Mutating a minibinder against a rhodanese domain-containing protein

The target is a rhodanese domain-containing protein.

Target sequence: MSYAGDLTPQDAWAKLQEGAILVDVRTEGEWAHIGIPDTKATENDPLFIQWNLAGGIPNSRFIEDLQQQAPEDDGVELVFLCRSGQRSISAAIAATQAGFTAYNVLEGFEGEPDRYGERTVNGWKNRGLPTNLGTE

Starting minibinder: SEEMVARQRRHIRRNVRSPEYLARLERRLDLFAESVFESPAAERLAVRPFEARFERMAARVLERQRRAAQ

Modelled complex:
């Protein structure tokens, strides 16, 4: 495959417990207003590197920033997370081509909206994994 | 990129003694090859950056191996 594979949110958590590094590729606005994963109970802090900038503009520095922030150690695995699991696939492919072992998190942080626009079914947050929602 | 991947694979198979470290490095080569297989444009952009990062990683593995052997 074009990257190491897909992980459910729960399988991603297990990977983080084993030393993998979460890479949240959402926008700064999403981090600030929706919240972020809380990985204090795992081995590493997340990296925060936007796949697209505000307005949907591709982040032309994505790989350069990733290379500067992520360890080069051969044992390091990266786990890419976005809002609903689409941008993180693109990020995982790009990271693989840059020499990283890269996984995608299915369902993302919030999951897909239902027919009413509510994101209450799947995703990291709804699966009950730790979060920091930024309103405390 | 087939030539680069084959060259790097021969190098690590010849020099890396740890089966665990060798397997991790070979996996990265396999994933790279698969990720660019049907995309000549992606391959052209990715080969040099990938090789540079891979060589640094392999060099660190070999340095750890050398230090363990004293």
């Amino acid at each position: 495959m074009s990257y190491a594979g897909d992980l459910t949110p729960q399988d991603a958590w297990a990977k983080l417990q084993e030393g993998a590094i979460l890479v949240d590729v959402r926008t700064e606005g999403e981090w600030a207003h929706i919240g972020i994963p809380d990985t204090k109970a795992t081995e590493n802090d997340p990296l925060f590197i936007q796949w697209n900038l505000a307005g949907g503009i591709p982040n032309s520095r994505f790989i350069e920033d990733l290379q500067q922030q992520a360890p080069e150690d051969d044992g390091v695995e990266l786990v890419f997370l976005c809002r609903s699991g689409q941008r993180s696939i693109s990020a995982a492919i790009a990271a693989t081509q840059a020499g990283f072992t890269a996984y995608n998190v299915l369902e993302g942080f919030e999951g897909e909206p239902d027919r009413y626009g509510e994101r209450t079914v799947n995703g990291w947050k709804n699966r009950g994994l730790p979060t920091n929602l930024g309103t405390e | 990129s087939e030539e680069m991947v084959a060259r790097q694979r021969r190098h690590i198979r010849r020099n890396v003694r740890s089966p665990e470290y060798l397997a991790r490095l070979e996996r990265r080569l396999d994933l790279f090859a698969e990720s660019v297989f049907e995309s000549p444009a992606a391959e052209r952009l990715a080969v040099r950056p990938f090789e540079a990062r891979f060589e640094r990683m392999a060099a660190r593995v070999l340095e750890r191996q050398r230090r363990a052997a004293q």

Every structure and effect described here is a computed prediction, and none comes from a measurement.

Q: What happens when the starting binder takes L25F and R28E, both in helix 2?

A: The modelled interaction gets much weaker. Binder R28 hydrogen-bonds to the backbone of target D74, V76 and G99, while L25 only grazes D74. The mutant cannot be placed reliably. A glutamate beside the acidic D74 probably brings repulsion, though the bulkier phenylalanine may contribute.

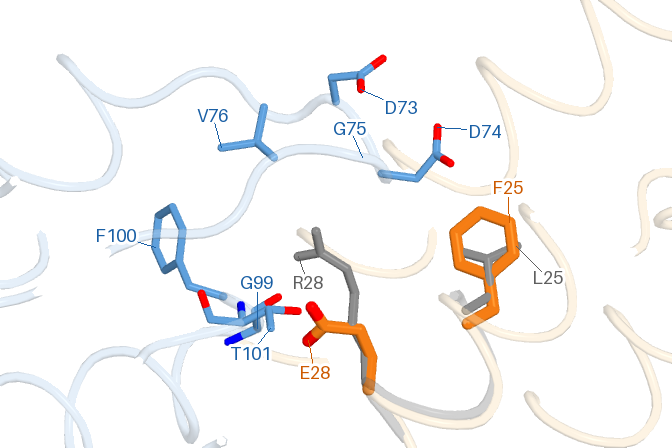
R28E and L25F overlaid on the earlier pose, with old side chains gray, new ones orange and target residues, including D74, V76 and G99, blue. Dashes in these pictures mark polar contacts in a single prediction; a bond that most other predictions lack is treated as absent in the text.

Q: What does R64P do in helix 3?

A: It greatly weakens the modelled interaction. Binder R64 forms salt bridges with target D73 and D74, and the mutant has no dependable binding position. Proline removes the charge and tends to disrupt helices, and either could explain the result.

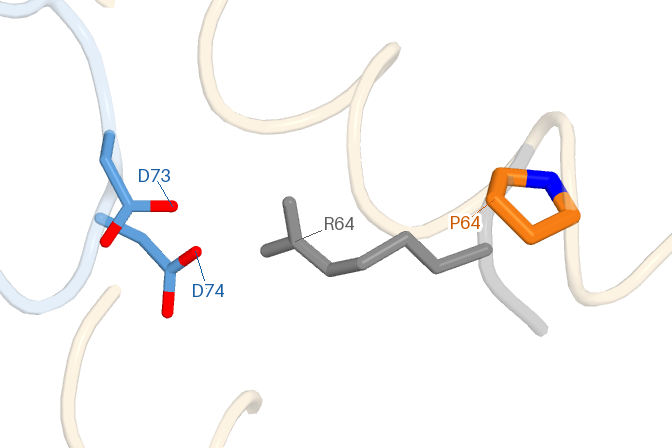
R64P overlaid on the earlier pose, beside target D73 and D74.

Q: How does R28T in helix 2 fare alongside V61N in helix 3?

A: The modelled interaction is far weaker, and the binder's placement becomes uncertain. Both original residues rest against target D74. Threonine is probably too short to replace arginine's hydrogen bonds, but its effect cannot be separated from that of the polar asparagine.

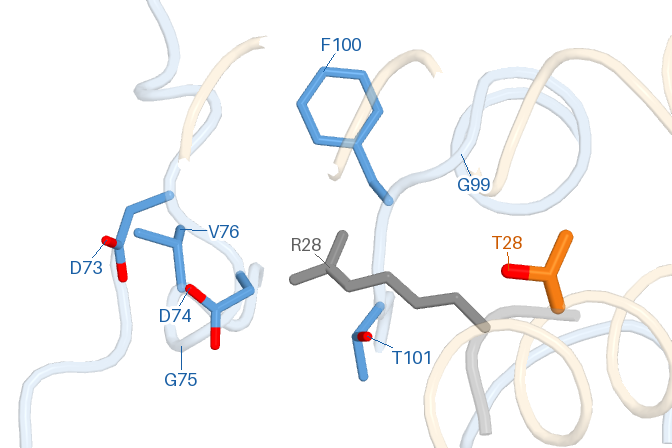
R28T overlaid on the earlier pose, near target D74, V76 and G99.

Q: What about R27F in helix 2 with A46S in helix 3?

A: This pair leaves the modelled interaction much weaker, with no clear binding arrangement. Binder R27 makes a salt bridge with target E77 and a hydrogen bond to Y103, neither of which phenylalanine can supply. Binder A46 only brushes target Q97, so losing the arginine seems the likelier cause.

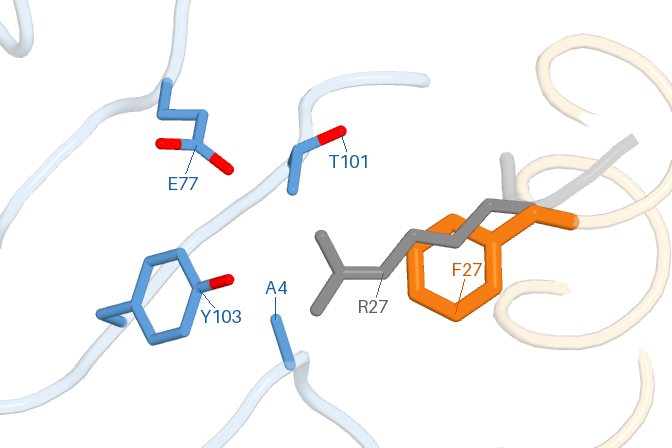
R27F with target A4, E77, T101 and Y103.

Q: What is the effect of F32V in helix 2?

A: The modelled interaction weakens sharply. Binder F32 lies against Q97, on a target helix, and the valine mutant has no trustworthy placement. Valine is also hydrophobic, but it is smaller and less suited to helices, so reach or helix stability may matter here.

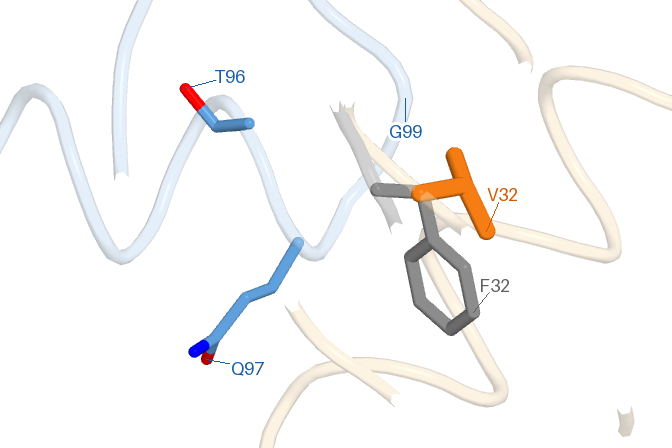
F32V overlaid on the earlier pose, near target T96, Q97 and G99.

Q: How does the binder respond to R53M in helix 3?

A: Its modelled interaction becomes much weaker. Binder R53 hydrogen-bonds to the backbone of target P71, pairs with the charge of E72, and lies against E72 and F100. Methionine offers a long chain without the charged, hydrogen-bonding tip, which plausibly explains why the mutant finds no settled position.

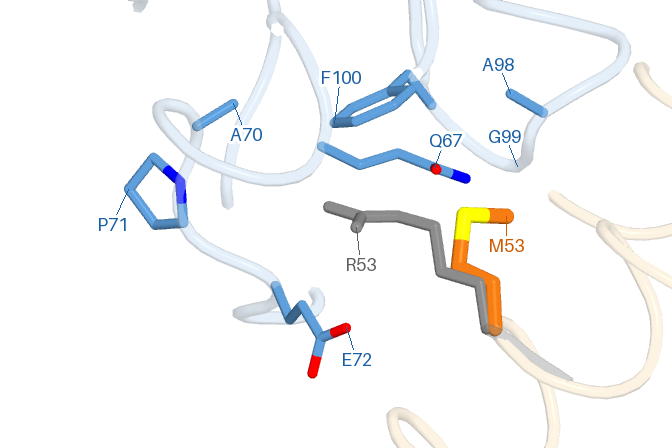
R53M overlaid on the earlier pose, near target P71, E72 and F100.

Q: What comes of combining Y21A and R28K in helix 2?

A: The modelled interaction gets stronger, and this mutant becomes the working design. Alanine gives up most of the tyrosine's contact with target D74. Binder K28 stays against D74 and trades arginine's backbone hydrogen bonds for one to target T101. Elsewhere, binder S35 gains hydrogen bonds to target Q97 and the S2 backbone, while binder R60 loses its bond to the target E72 backbone.

Set beside the glutamate and threonine mutants, this suggests that position 28 suits a long, positive side chain. Each came with a second mutation, however, so lysine alone cannot take the credit.

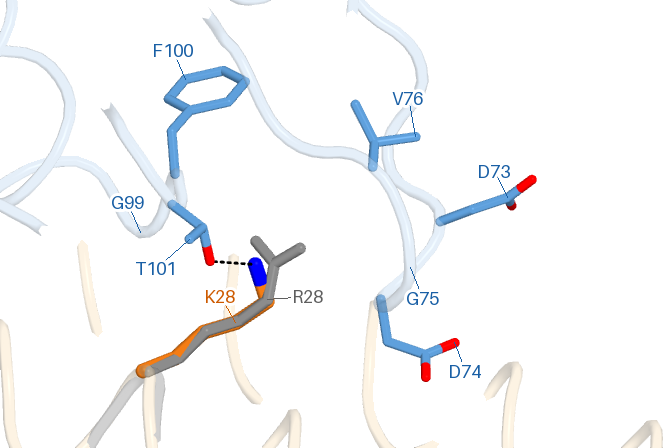
R28K with target D74, V76, G99 and T101.

Q: What do R56V and R60E, in helix 3, do to this working design?

A: They make the modelled interaction far weaker and leave the binding geometry unresolved. Both arginines form salt bridges with target E72. Removing two positive charges and adding a negative one probably turns attraction to this acidic loop into repulsion.

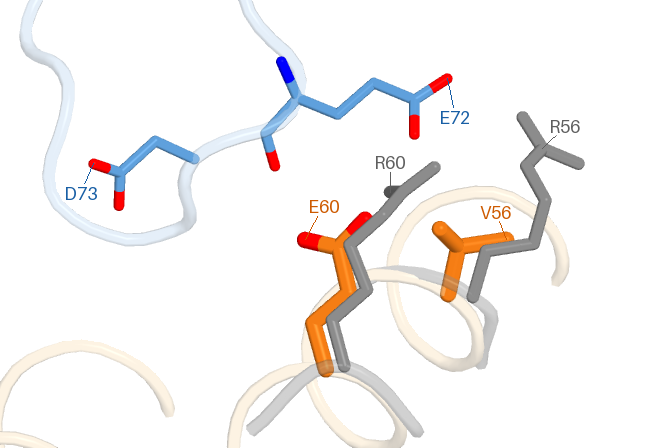
R56V and R60E with target E72 and D73.

Q: And S35Q in helix 2, paired with M57K in helix 3?

A: The result is a much weaker modelled interaction, without a reliable complex. Binder S35 hydrogen-bonds to target S2 and Q97, and binder M57 sits against target D73 and D74. Glutamine may crowd the serine's site, or lysine may fit poorly where methionine packs, despite the acids nearby.

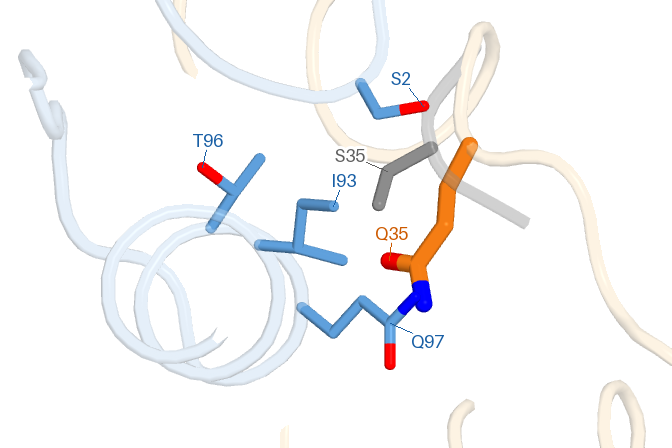
S35Q overlaid on the earlier pose, near target S2, T96 and Q97.

Q: What does H11F do in helix 1?

A: It strengthens the modelled interaction and joins the working design. Neither histidine nor phenylalanine keeps steady contact with the target. Binder R27 gains a hydrogen bond to the target A4 backbone, and binder S35 exchanges its hydrogen bonds to target S2 and Q97 for packing against Q97. These shifts do not clearly explain the gain, which might arise within the binder's own fold.

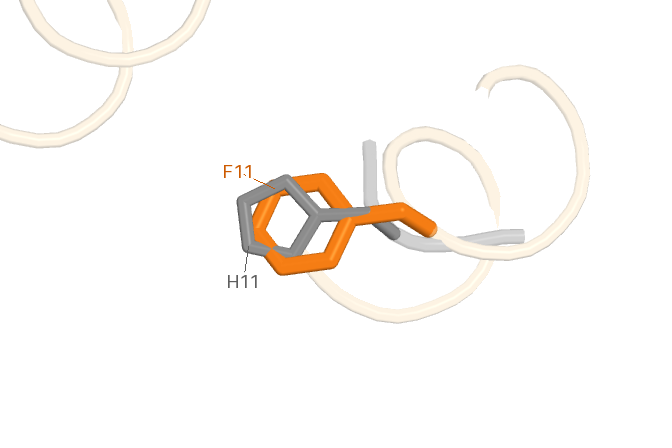
H11F, with no target residue close enough to be drawn.

Q: How do R27E in helix 2 and A42S in helix 3 work together?

A: The modelled interaction ends up much weaker. Binder R27 hydrogen-bonds to target Y103 and the A4 backbone, whereas E27 merely skims target T101. Binder S42 gains a hydrogen bond to target Q97, which alanine hardly reaches. Binder S35 and E38 also gain hydrogen bonds, but L31 and S35 lose packing against target Y3 and Q97, respectively. The new bonds apparently cannot offset these losses and a negative charge near target E77.

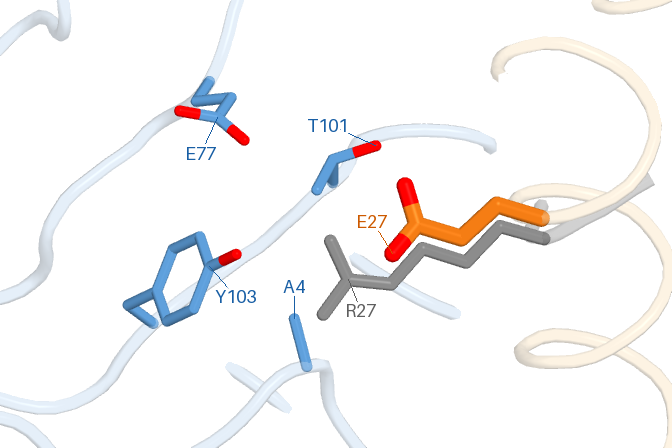
R27E with target A4, E77, T101 and Y103.

Q: What if E34K in helix 2 and R56E in helix 3 reverse two charges?

A: The modelled interaction weakens greatly, and the binder's position is in doubt. Binder E34 hydrogen-bonds to the backbone of target M1, and binder R56 forms a salt bridge with target E72. The net charge is unchanged, which suggests that where each charge sits matters.

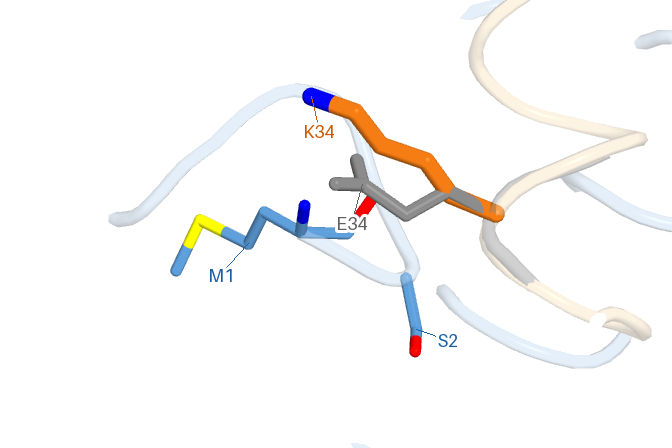
E34K overlaid on the earlier pose, beside target M1 and S2.

Q: What follows from L31I in helix 2 plus F50Q in helix 3?

A: A far weaker modelled interaction follows, with no convincing fit. Binder L31 nestles against target Y3 and A4, and binder F50 covers target G99. Isoleucine changes the shape of one contact and glutamine makes the other polar, so either could spoil the packing.

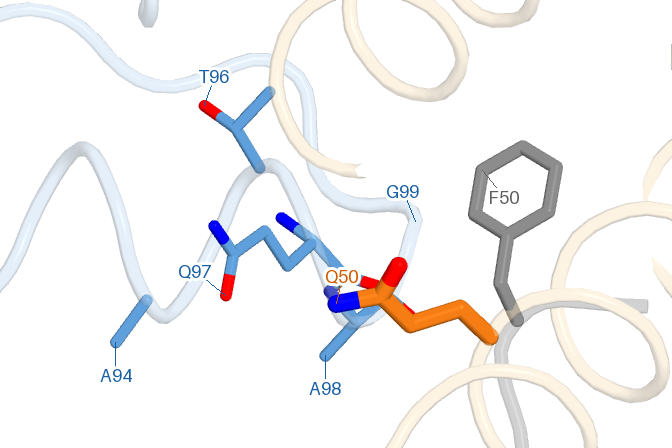
F50Q overlaid on the earlier pose, near target Q97, A98 and G99.

Q: Where do A42K and E55R, both in helix 3, leave the design?

A: Its modelled interaction is much weaker. Binder position 42 scarcely meets target Q97 before or after, and position 55 has no lasting target contact in either form. Binder R60 loses its salt bridge with target E72, but the contacts at the mutated sites do not explain so large a drop.

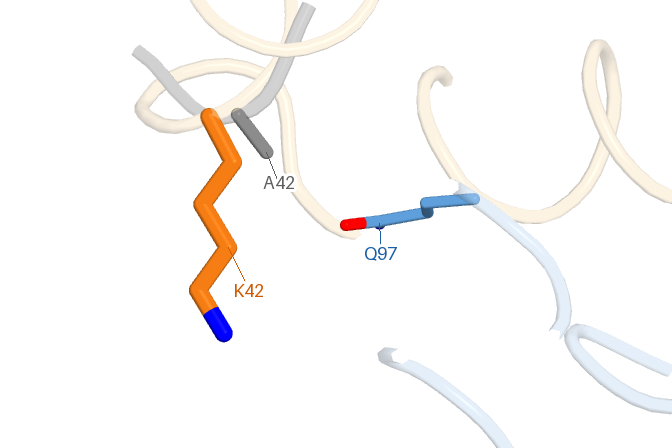
A42K beside target Q97.

Q: What happens with A46Y in helix 3?

A: The modelled interaction gets far weaker. Tyrosine presses against target Q97, which alanine only brushes, and binder F37 gains contact there too. Meanwhile, binder S35 loses its packing against target S2 and Q97. The large ring may make its own contact at the expense of the surrounding fit.

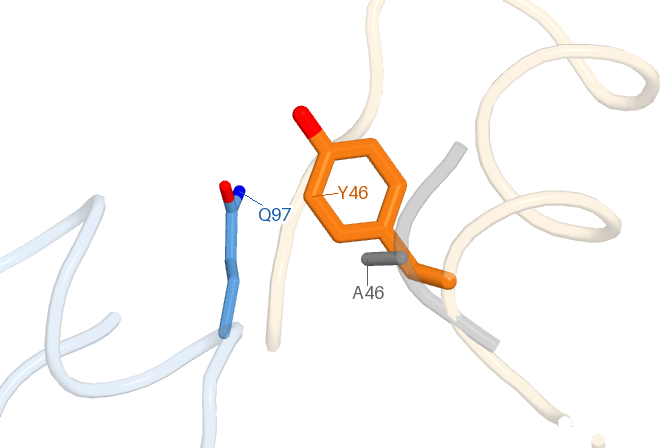
A46Y beside target Q97.

Q: How does M57L in helix 3 compare?

A: The modelled interaction comes out stronger, so the working design keeps L57. Methionine lies against target D74, while leucine meets E72 and D73. Binder A46 now packs against target Q97, binder R53 shifts its packing from target E72 to G99, and binder R60 regains its hydrogen bond to the E72 backbone. The branched, less flexible leucine may seat helix 3 better along the loop.

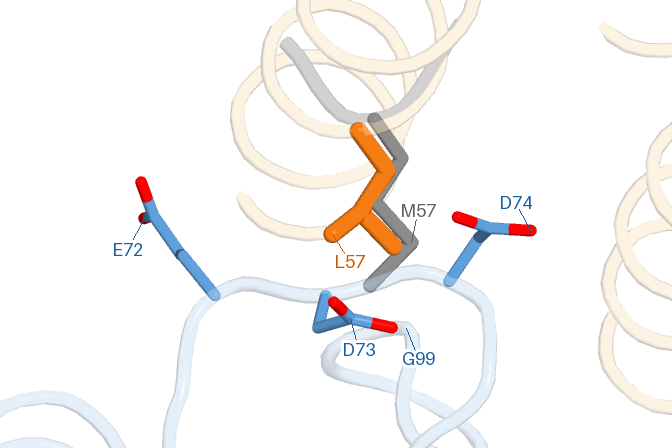
M57L with target E72, D73, D74 and G99.

Q: What about R24D in helix 2 together with R56H in helix 3?

A: Together they weaken the modelled interaction by a wide margin. Binder R24 lies against target D74 and G75 and forms a salt bridge with D74, whereas D24 holds no steady contact. Binder H56 hydrogen-bonds to target E72 in place of a salt bridge. Binder K28, R53 and L57 also lose contacts with this loop, consistent with a looser hold once the positive charges go.

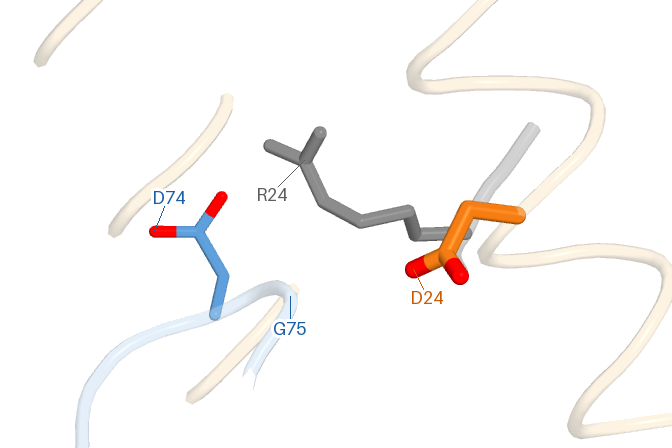
R24D with target D74 and G75.

Q: What does L31R do in helix 2?

A: The modelled interaction becomes far weaker. Leucine's packing against target Y3 and A4 gives way to a complex that cannot be predicted with confidence. A long, charged arginine is probably a poor match for this small nonpolar patch.

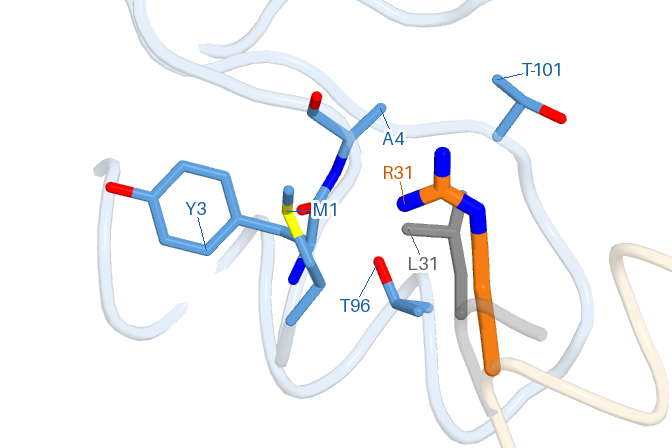
L31R with target M1, Y3, A4, T96 and T101.

The best design of the series carries H11F, Y21A, R28K and M57L. Its modelled interaction is far stronger than that of the starting binder, and its interface is predicted with confidence.

Final sequence: SEEMVARQRRFIRRNVRSPEALARLERKLDLFAESVFESPAAERLAVRPFEARFERLAARVLERQRRAAQ

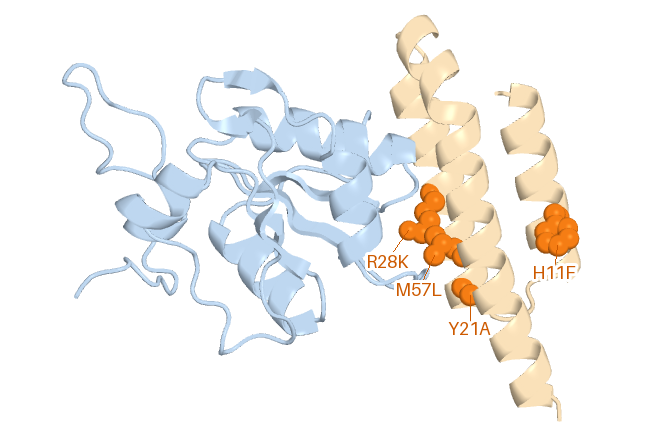
The whole final complex, with the target pale blue, the binder pale orange and the side chains that differ from the start as orange spheres.

The predictions favor a binder that meets the target's acidic E72 to D74 loop with long, positive side chains: arginine at binder positions 24, 53, 56, 60 and 64, and lysine at 28, which also reaches target T101. Binder R27 extends this pattern to target E77 and Y103.

They also favor well-fitted nonpolar residues: binder L31 against target Y3 and A4, F32 and V36 against target Q97, F50 over target G99, and L57 and V61 along the acidic loop. Small side chains appear to suit binder positions 35 and 46, and binder E34 holds the backbone of target M1. Away from the interface, phenylalanine is preferred to histidine at binder position 11.

The changes to avoid, on these predictions, are acids facing the target's acidic residues, loss of the charged tip at binder position 53, proline at 64, arginine at 31, valine at 32 and a bulky ring at 46. Extra positive charge is not favored everywhere, and preferences drawn from paired mutations remain less certain than those from single ones.